# Tuning a nanobody against programmed cell death protein 5

The target is programmed cell death protein 5 from Stentor coeruleus, a single-celled ciliate. The site involves two helical stretches and the loop that follows the second, a surface mixing hydrophobic and polar side chains.

Target sequence, possibly one domain of the protein: MEQFTNPEIKRMQEENAKAAEEQREMLLTQILTPQAKERLGRVALVKEEKAREVEKTLLTLAMNRQLPGKVSEDQLIAMLEKAETSQKSLKIVRRKGFDSDSDDLEGL

Starting nanobody: EVKLVESGGGLVQPGGSLRLSCAASGSIFNFLIMGWYRQTPGKQRDLVADIAYGGNTKYGDSVKGRFTISRDNTKNTVYLQMNSLKPEDTAVYYCYGRYFQQPPYWGQGTQVTVSS

Co-folded model of the target and the binder:
């Protein structure tokens, strides 16, 4: 086991944190189309937590081999809308035990 | 320039163990996937094992249960622990690394020979 002095531990921690952030940005650049990357950057300026949540999701998918290809701007927009929960609404589906009641799922 | 350097190959008796290492240099960034292929003369390279940056692993059927892949992301290095070695494991082992949806970078290969 190696022990480091306090200044050496702090320097190593700062270097590791910087390296991890640079790795994260490089991976995002690889997995997002240029248009998607630009959109995410704009969203991050206004809604930082929402952007970070989507970034975490994308990075997790990539790191686990679950991304089939680059994420397009349209796909990114869809993910950003899903992360924003303020506009969700649920319609109550009324079911009556009728033979002619097609299961009308519009209210779901 | 990205460069992959293998080490740890050699001659070993059947049933023995070896540990391969492969360090990437010339790259600021970790590969998304690192791993090992092997090749015997006259054959194509076959997957031995690979490991994603997040730790997800894949193994070739003939080595599963005997070989263990791991990586150290702070050193951009991948390791292959080879246990219970068989003569059929004799091959040149190539380290590789790749970024997202890019062609892999290959090492020069290290010889592993399992013989009495």

Numbering runs sequentially along each chain, not by an antibody scheme. On the target, one helix carries Gln23, Leu27, Gln30 and Ile31, the other carries Met63, and the loop runs from Arg65 to Lys70. The nanobody meets this surface with its three binding loops, CDR1, CDR2 and CDR3.

All structures and binding effects here are computed predictions, not measurements. Each trial makes one or more swaps in the reference, the best nanobody so far, and is compared with it. Swaps carry forward only when a variant becomes the new reference.

## Trial 1: Phe29Val, Asp50Tyr and Phe100Glu

In the starting nanobody, Phe29 rests on target Glu22, Gln23 and Met26, and Asp50 forms a salt bridge with target Arg65. Phe100 lies against target Gln30, Ile31, Leu67, Gly69 and Lys70, with a backbone hydrogen bond to Gln30. They become valine, tyrosine and glutamate.

Predicted binding is weaker, and no reliable pose emerges. Breaking a charge pair or putting a charge beside hydrophobic residues could be costly, but the swaps cannot be judged separately.

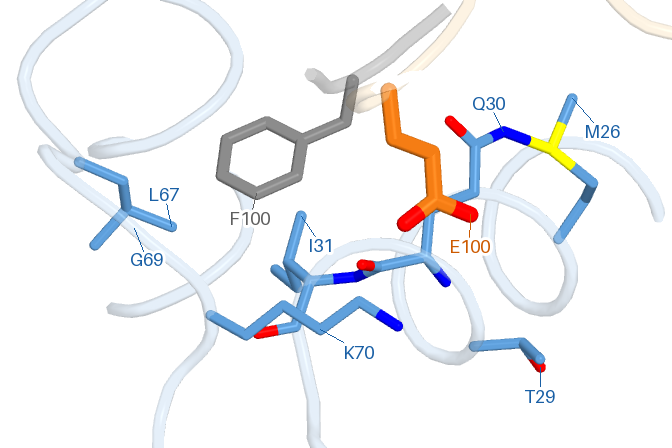
Phe100Glu laid onto the reference pose, with the old side chain gray, the new one orange, and target residues including Gln30, Ile31 and Leu67 blue. Each close-up shows one of several predicted models, with close polar atoms joined by dashes; the text follows the consensus of the predictions, so the two can differ.

## Trial 2: Asn30Leu

Asn30 in CDR1 has a backbone hydrogen bond with target Gln23. Leucine is similar in size but hydrophobic.

Predicted affinity falls. The nanobody's placement becomes uncertain, so new contacts cannot be read. A greasy side chain may be a poor neighbor for the polar glutamine.

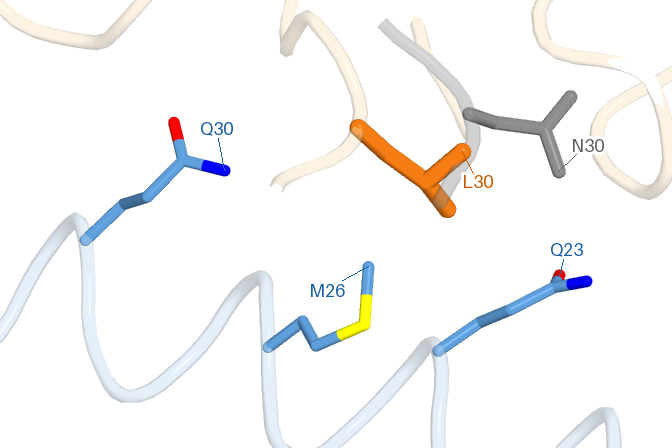
Asn30Leu with target Gln23, Met26 and Gln30.

## Trial 3: Tyr53Val

Valine replaces Tyr53, a CDR2 residue that leans on target Gln23 and Met63.

The result is a predicted loss, with no dependable model of the complex. Tyrosine reaches both target helices, and a short, branched side chain probably cannot span that distance.

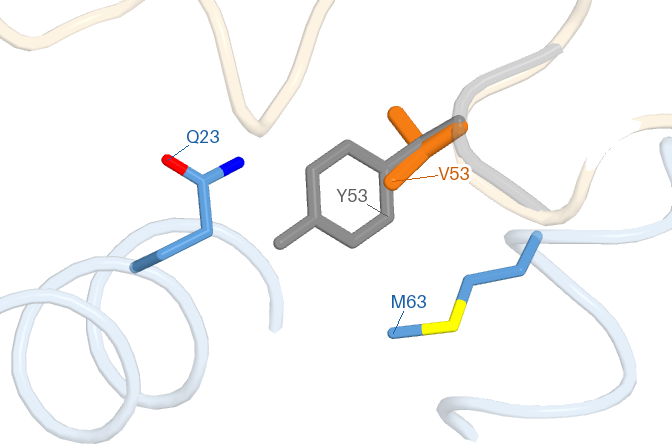
Tyr53Val overlaid on the reference pose, with target Gln23 and Met63.

## Trial 4: Asn30Ser

Asn30, with its backbone hydrogen bond to target Gln23, now becomes the smaller, polar serine.

Predicted affinity increases, and this variant becomes the reference. Ser30 keeps the same hydrogen bond, so the contacts do not explain the gain. A compact polar residue may simply sit more comfortably here in this pose.

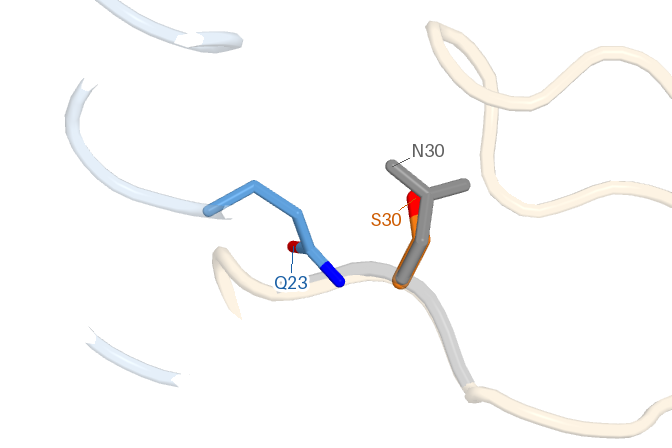
Asn30Ser beside target Gln23.

## Trial 5: Phe29Thr

The ring of Phe29 in CDR1 covers target Glu22, Gln23 and Met26. This swap trades it for a small side chain bearing a hydroxyl.

Predicted binding is much weaker, and the nanobody finds no clear position. This pose seems to depend on a broad nonpolar surface against the first helix, which threonine cannot supply.

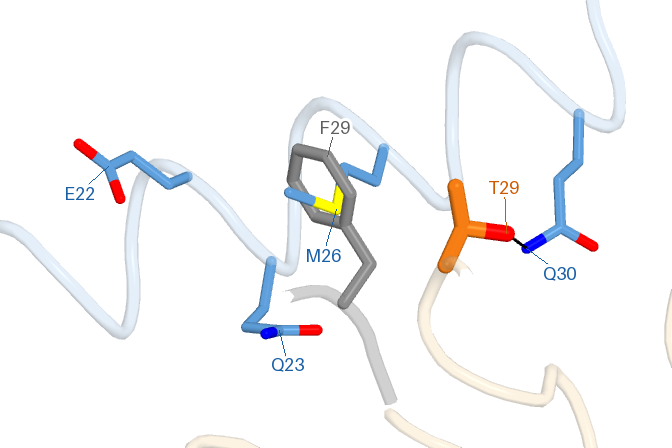
Phe29Thr with target Glu22, Gln23 and Met26.

## Trial 6: Leu32Val, Tyr53Phe and Phe100Leu

Leu32 touches target Leu27, Tyr53 spans target Gln23 and Met63, and Phe100 sits between the target's first helix and its loop. The swaps shorten the first, strip the hydroxyl from the second and remove the ring from the third.

Predicted affinity drops sharply, leaving no trustworthy pose. Each change looks conservative, but trimming all three binding loops together may sacrifice too much of the fit.

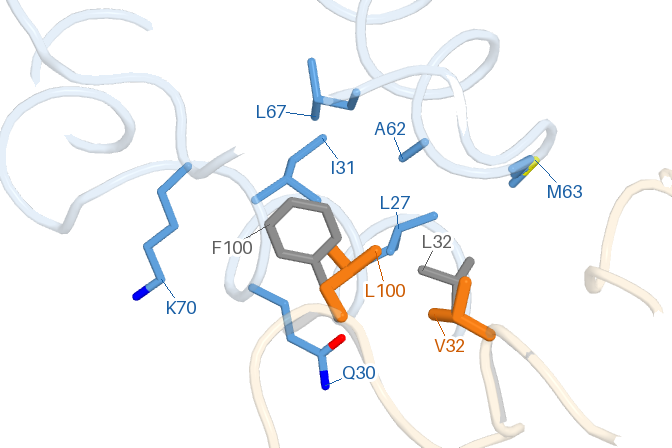
Phe100Leu and Leu32Val laid onto the reference pose, with target Leu27, Ile31 and Leu67.

## Trial 7: Phe29Pro, Ile33Thr and Gly54Thr

Proline replaces Phe29 against the target's first helix. Threonine replaces both Ile33, which rests on target Arg65, and Gly54, which shares a backbone-to-backbone hydrogen bond with target Met63.

The predicted loss is large, and the binding geometry is unresolved. Losing the Phe29 ring could be enough, judging by trial 5, though the other swaps may contribute.

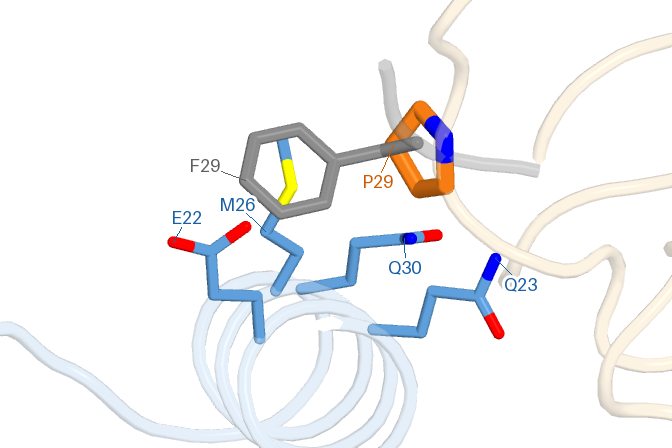
Phe29Pro with target Glu22, Gln23 and Met26.

## Trial 8: Tyr99Arg

In the reference, Tyr99 of CDR3 lies against target Met26. Arginine exchanges its ring for a flexible, positively charged chain.

Predicted affinity decreases steeply. No convincing pose is available to inspect, but a charge is plausibly unwelcome beside this hydrophobic part of the helix.

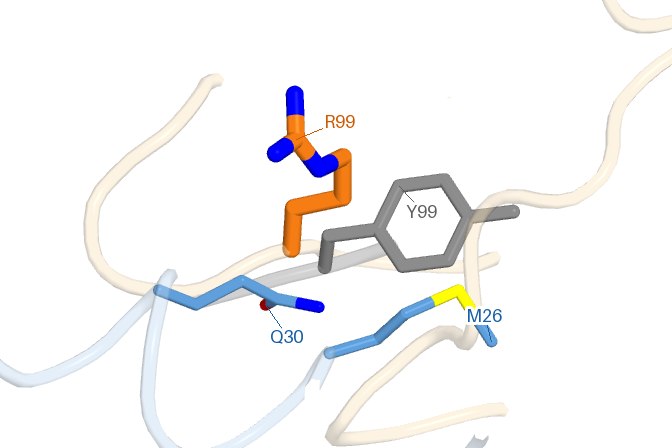
Tyr99Arg with target Met26 and Gln30.

## Trial 9: Leu32Tyr, Asp50Asn and Gly54Ala

Leu32, next to target Leu27, grows into a tyrosine. Asp50 gives up the charge that pairs with target Arg65, and Gly54, hydrogen-bonded to the backbone of target Met63, gains a methyl group.

Together they make predicted binding far weaker, with no settled placement. Crowding and the missing charge pair are both possible causes.

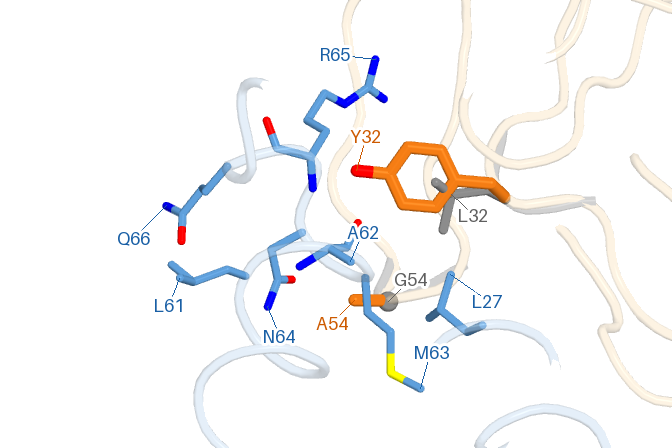
Leu32Tyr and Gly54Ala overlaid on the reference pose, with target Leu27, Met63 and Asn64.

## Trial 10: Asn56Ser and Gln102Leu

Asn56 in CDR2 lies against target Arg65 and hydrogen-bonds with it, while Gln102 in CDR3 only grazes target Gln30. They become serine and leucine.

A large predicted loss follows, and the complex cannot be modelled reliably. Serine may be too short to hold the arginine as asparagine does, although the leucine cannot be ruled out.

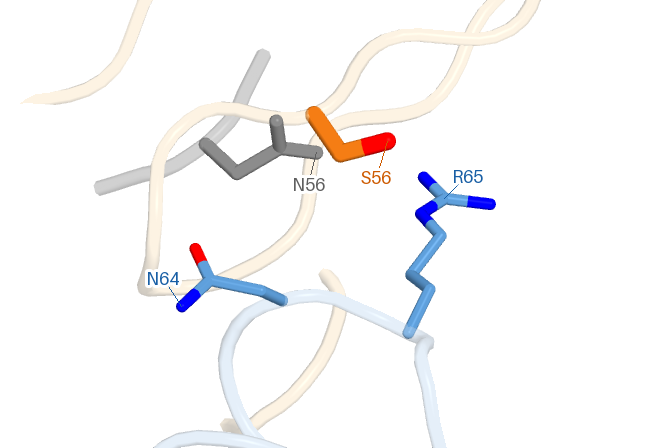
Asn56Ser with target Asn64 and Arg65.

## Trial 11: Ser30Thr, Tyr53Leu and Phe100Tyr

Ser30, which has a backbone hydrogen bond to target Gln23, gains a methyl group. Tyr53 becomes leucine beside target Gln23 and Met63, and Phe100 gains a hydroxyl among neighbors that include target Ile31 and Leu67.

Predicted affinity falls a long way, and the pose is in doubt. The Tyr53 ring may be missed, or the new hydroxyl may fit poorly.

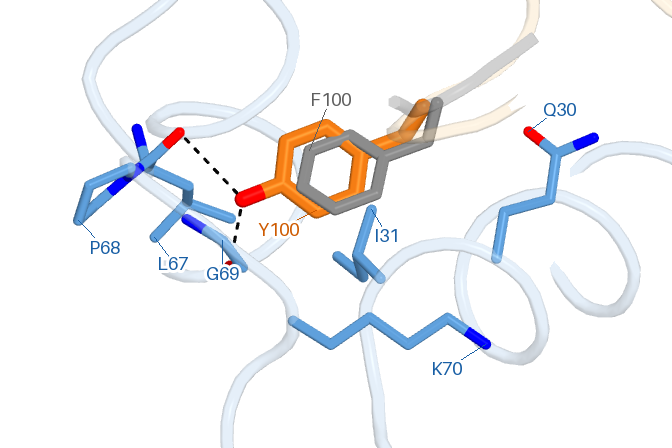
Phe100Tyr with target Gln30, Ile31 and Leu67 through Lys70.

## Trial 12: Tyr53His and Phe100Tyr

Histidine offers a smaller, more polar ring where Tyr53 meets target Gln23 and Met63. Phe100, between the target's first helix and loop, again becomes tyrosine.

Predicted binding is much weaker, with no credible pose. Phe100Tyr is shared with trial 11, which raises the suspicion that its hydroxyl is hard to bury. Both variants also lose Tyr53, however, so the cause stays open.

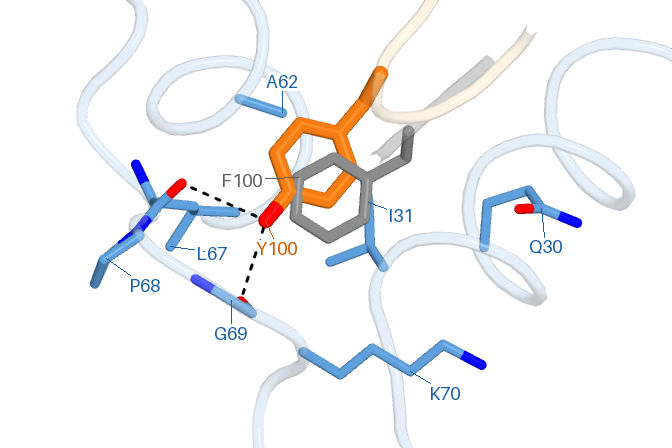
Phe100Tyr with target Ile31, Ala62 and Leu67.

## Trial 13: Lys58Asn and Arg98Gln

Lys58 in CDR2 lies against target Arg65, bringing like charges close, while Arg98 in CDR3 has no lasting contact with the target. Both become neutral amides.

Predicted affinity decreases. Asn58 only brushes target Arg65, Gln98 still has no steady partner, and the nanobody's Ile33 loses its contact with that arginine. In this setting, lost packing may outweigh any relief from repulsion.

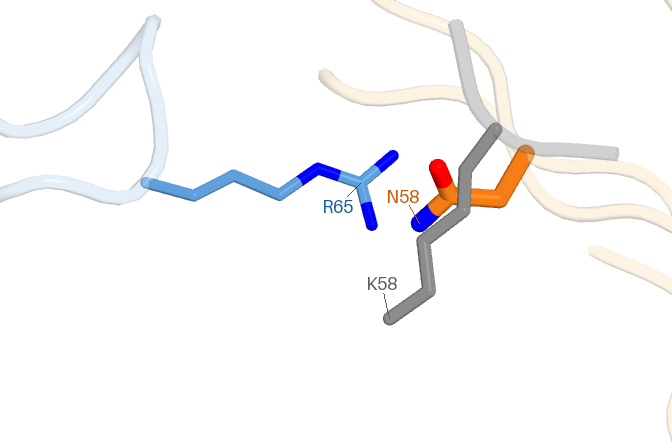
Lys58Asn beside target Arg65.

## Trial 14: Asp50Tyr, Tyr53Gly and Asn56His

All these swaps fall in CDR2. Asp50 and Asn56, the polar partners of target Arg65, receive rings, while Tyr53 loses the side chain that meets target Gln23 and Met63.

The predicted loss is severe, and no clear docking position remains. Much of the loop's contact chemistry changes at once, so no single swap can take the blame.

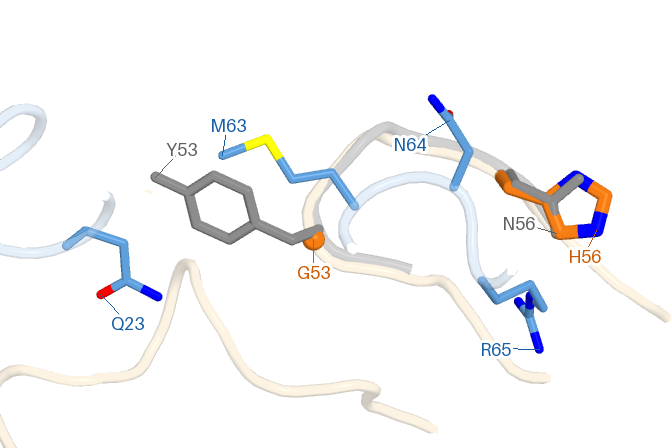
Tyr53Gly and Asn56His laid onto the reference pose, with target Gln23, Met63 and Arg65.

## Trial 15: Asp50Glu and Tyr99Phe

Asp50, salt-bridged to target Arg65, keeps its charge but lengthens by one carbon. Tyr99, against target Met26, sheds its hydroxyl.

Predicted affinity plunges, and the new contacts cannot be assigned with confidence. The salt bridge may need aspartate's exact reach, though this pair of swaps does not isolate that effect.

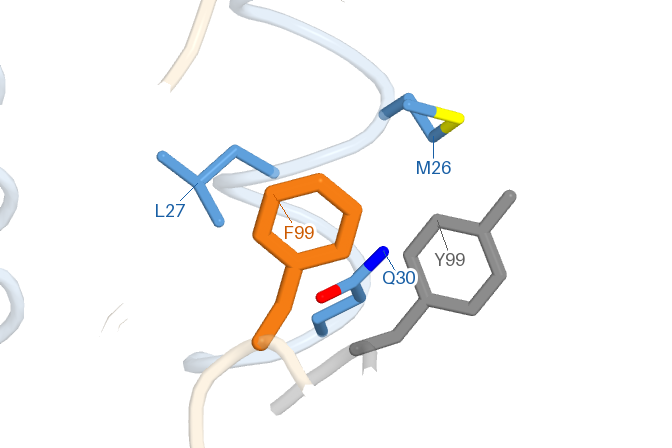
Tyr99Phe with target Met26, Leu27 and Gln30.

## Trial 16: Tyr53Thr

Threonine keeps a hydroxyl at position 53 but drops the ring that stretches between target Gln23 and Met63.

Predicted binding weakens. Thr53 still meets target Met63 but no longer Gln23, and the nanobody's Ile33 comes away from target Arg65. As with valine, the likely shortcoming is reach.

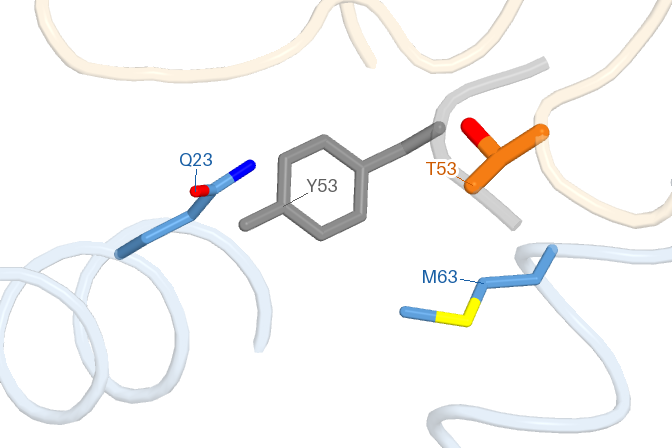
Tyr53Thr with target Gln23 and Met63.

## Trial 17: Arg98Gln and Tyr99Phe

Two neighbors in CDR3 change together. Arg98, which has no consistent target contact, becomes glutamine, and Tyr99, resting on target Met26, becomes phenylalanine.

Predicted binding is stronger, making this the new reference. The pose shifts, and Phe99 settles against target Leu27, Gln30, Ile31 and Ala62. In CDR1, Ser27 gains a hydrogen bond to target Gln23 and Phe31 meets target Leu27 and Met63, while Phe29 leaves target Glu22, Gln23 and Met26.

A ring without a hydroxyl plausibly suits the mostly hydrophobic patch between the helices. Still, neither swap is tested alone, and each has appeared with another partner in a predicted loss, so the credit belongs to the pair.

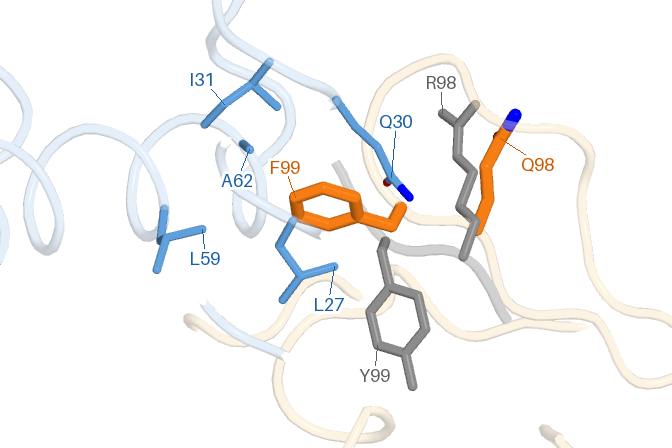
Tyr99Phe and Arg98Gln, with the old nanobody laid onto the new pose, near target Leu27, Gln30, Ile31 and Ala62.

## Trial 18: Ser30Asn, Gly54Asn and Lys58Asn

In the shifted pose, Ser30 only skims target Met63, Gly54 has a backbone hydrogen bond to target Asn64, and Lys58 still presses its positive charge close to target Arg65. All become asparagine.

Predicted affinity rises, and the variant takes over as the reference. Asn54 keeps the hydrogen bond and adds packing against target Asn64, while Asn30 and Asn58 make only glancing contact with target Met63 and Arg65, respectively. The added packing and reduced repulsion may both help, but their shares are unknown.

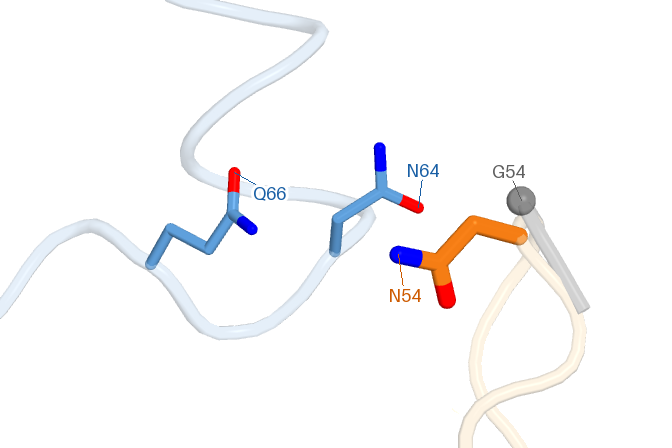
Gly54Asn with target Asn64 and Gln66.

## Trial 19: Phe99His

Phe99 nestles among target Leu27, Gln30, Ile31 and Ala62. Histidine keeps a flat ring but makes it smaller and polar.

The predicted loss is large, and the pose becomes unreliable, so the reference stands. Histidine's nitrogens would probably give up water without finding good partners on this largely nonpolar surface.

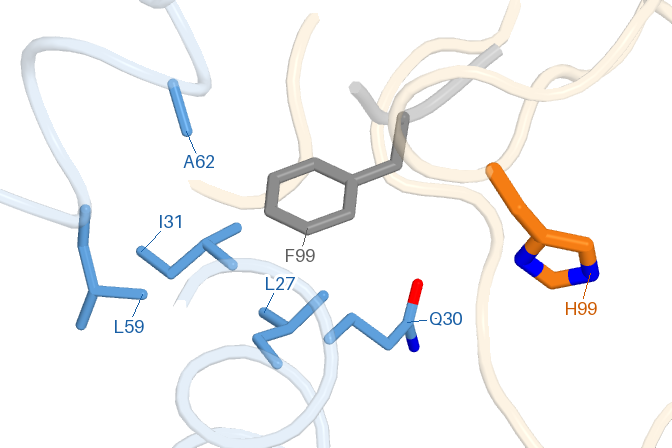
Phe99His with target Leu27, Gln30, Ile31 and Ala62.

## The final design

The best design comes from trial 18: EVKLVESGGGLVQPGGSLRLSCAASGSIFNFLIMGWYRQTPGKQRDLVADIAYNGNTNYGDSVKGRFTISRDNTKNTVYLQMNSLKPEDTAVYYCYGQFFQQPPYWGQGTQVTVSS

It differs from the start by Gly54Asn, Lys58Asn, Arg98Gln and Tyr99Phe, with position 30 back at its original asparagine. Its predicted binding is far stronger than the starting nanobody's, although confidence in the modelled interface is only moderate.

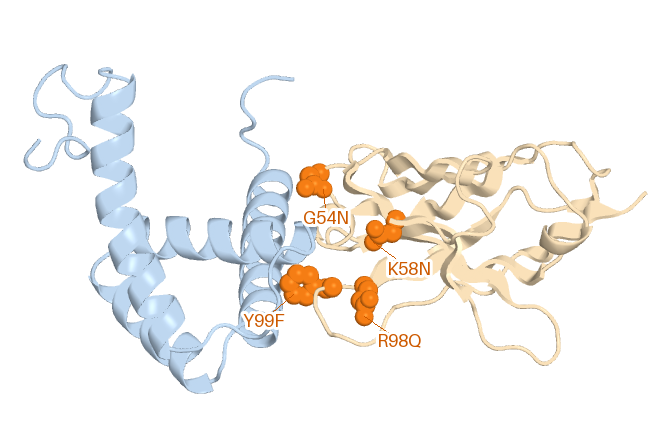
The final complex, with the target pale blue, the nanobody pale orange and side chains that differ from the start as orange spheres.

## What this target wants from a binder

The predictions favor nonpolar rings against the target's helices. The nanobody's Phe99 covers target Leu27, Gln30, Ile31 and Ala62, Phe31 meets target Leu27, Leu59 and Met63, and Phe100 links the first helix to the loop. Arginine and histidine at position 99 each bring a large predicted loss. Every variant that replaces Phe100 also fares worse, though always alongside other swaps. Beside target Met63, Tyr53 is preferred to the shorter valine or threonine, at least in the earlier pose.

Around target Asn64 and Arg65, the favored design is more polar. Asp50 supplies the salt bridge, Ile33 supports the arginine, Asn54 engages target Asn64, and position 58 is neutral, although the evidence for these choices comes from combined swaps. Further hydrogen bonds join the nanobody's Ser27 to target Gln23 and its Gln101 to the backbone of target Pro68.

Overall, the predictions argue against shrinking the central rings, making the one at position 99 polar, or disturbing the salt bridge. They also depend on the pose: Phe29 appears important early on, yet loses its contacts once the nanobody shifts, so a position's needs should be reassessed whenever the binder moves.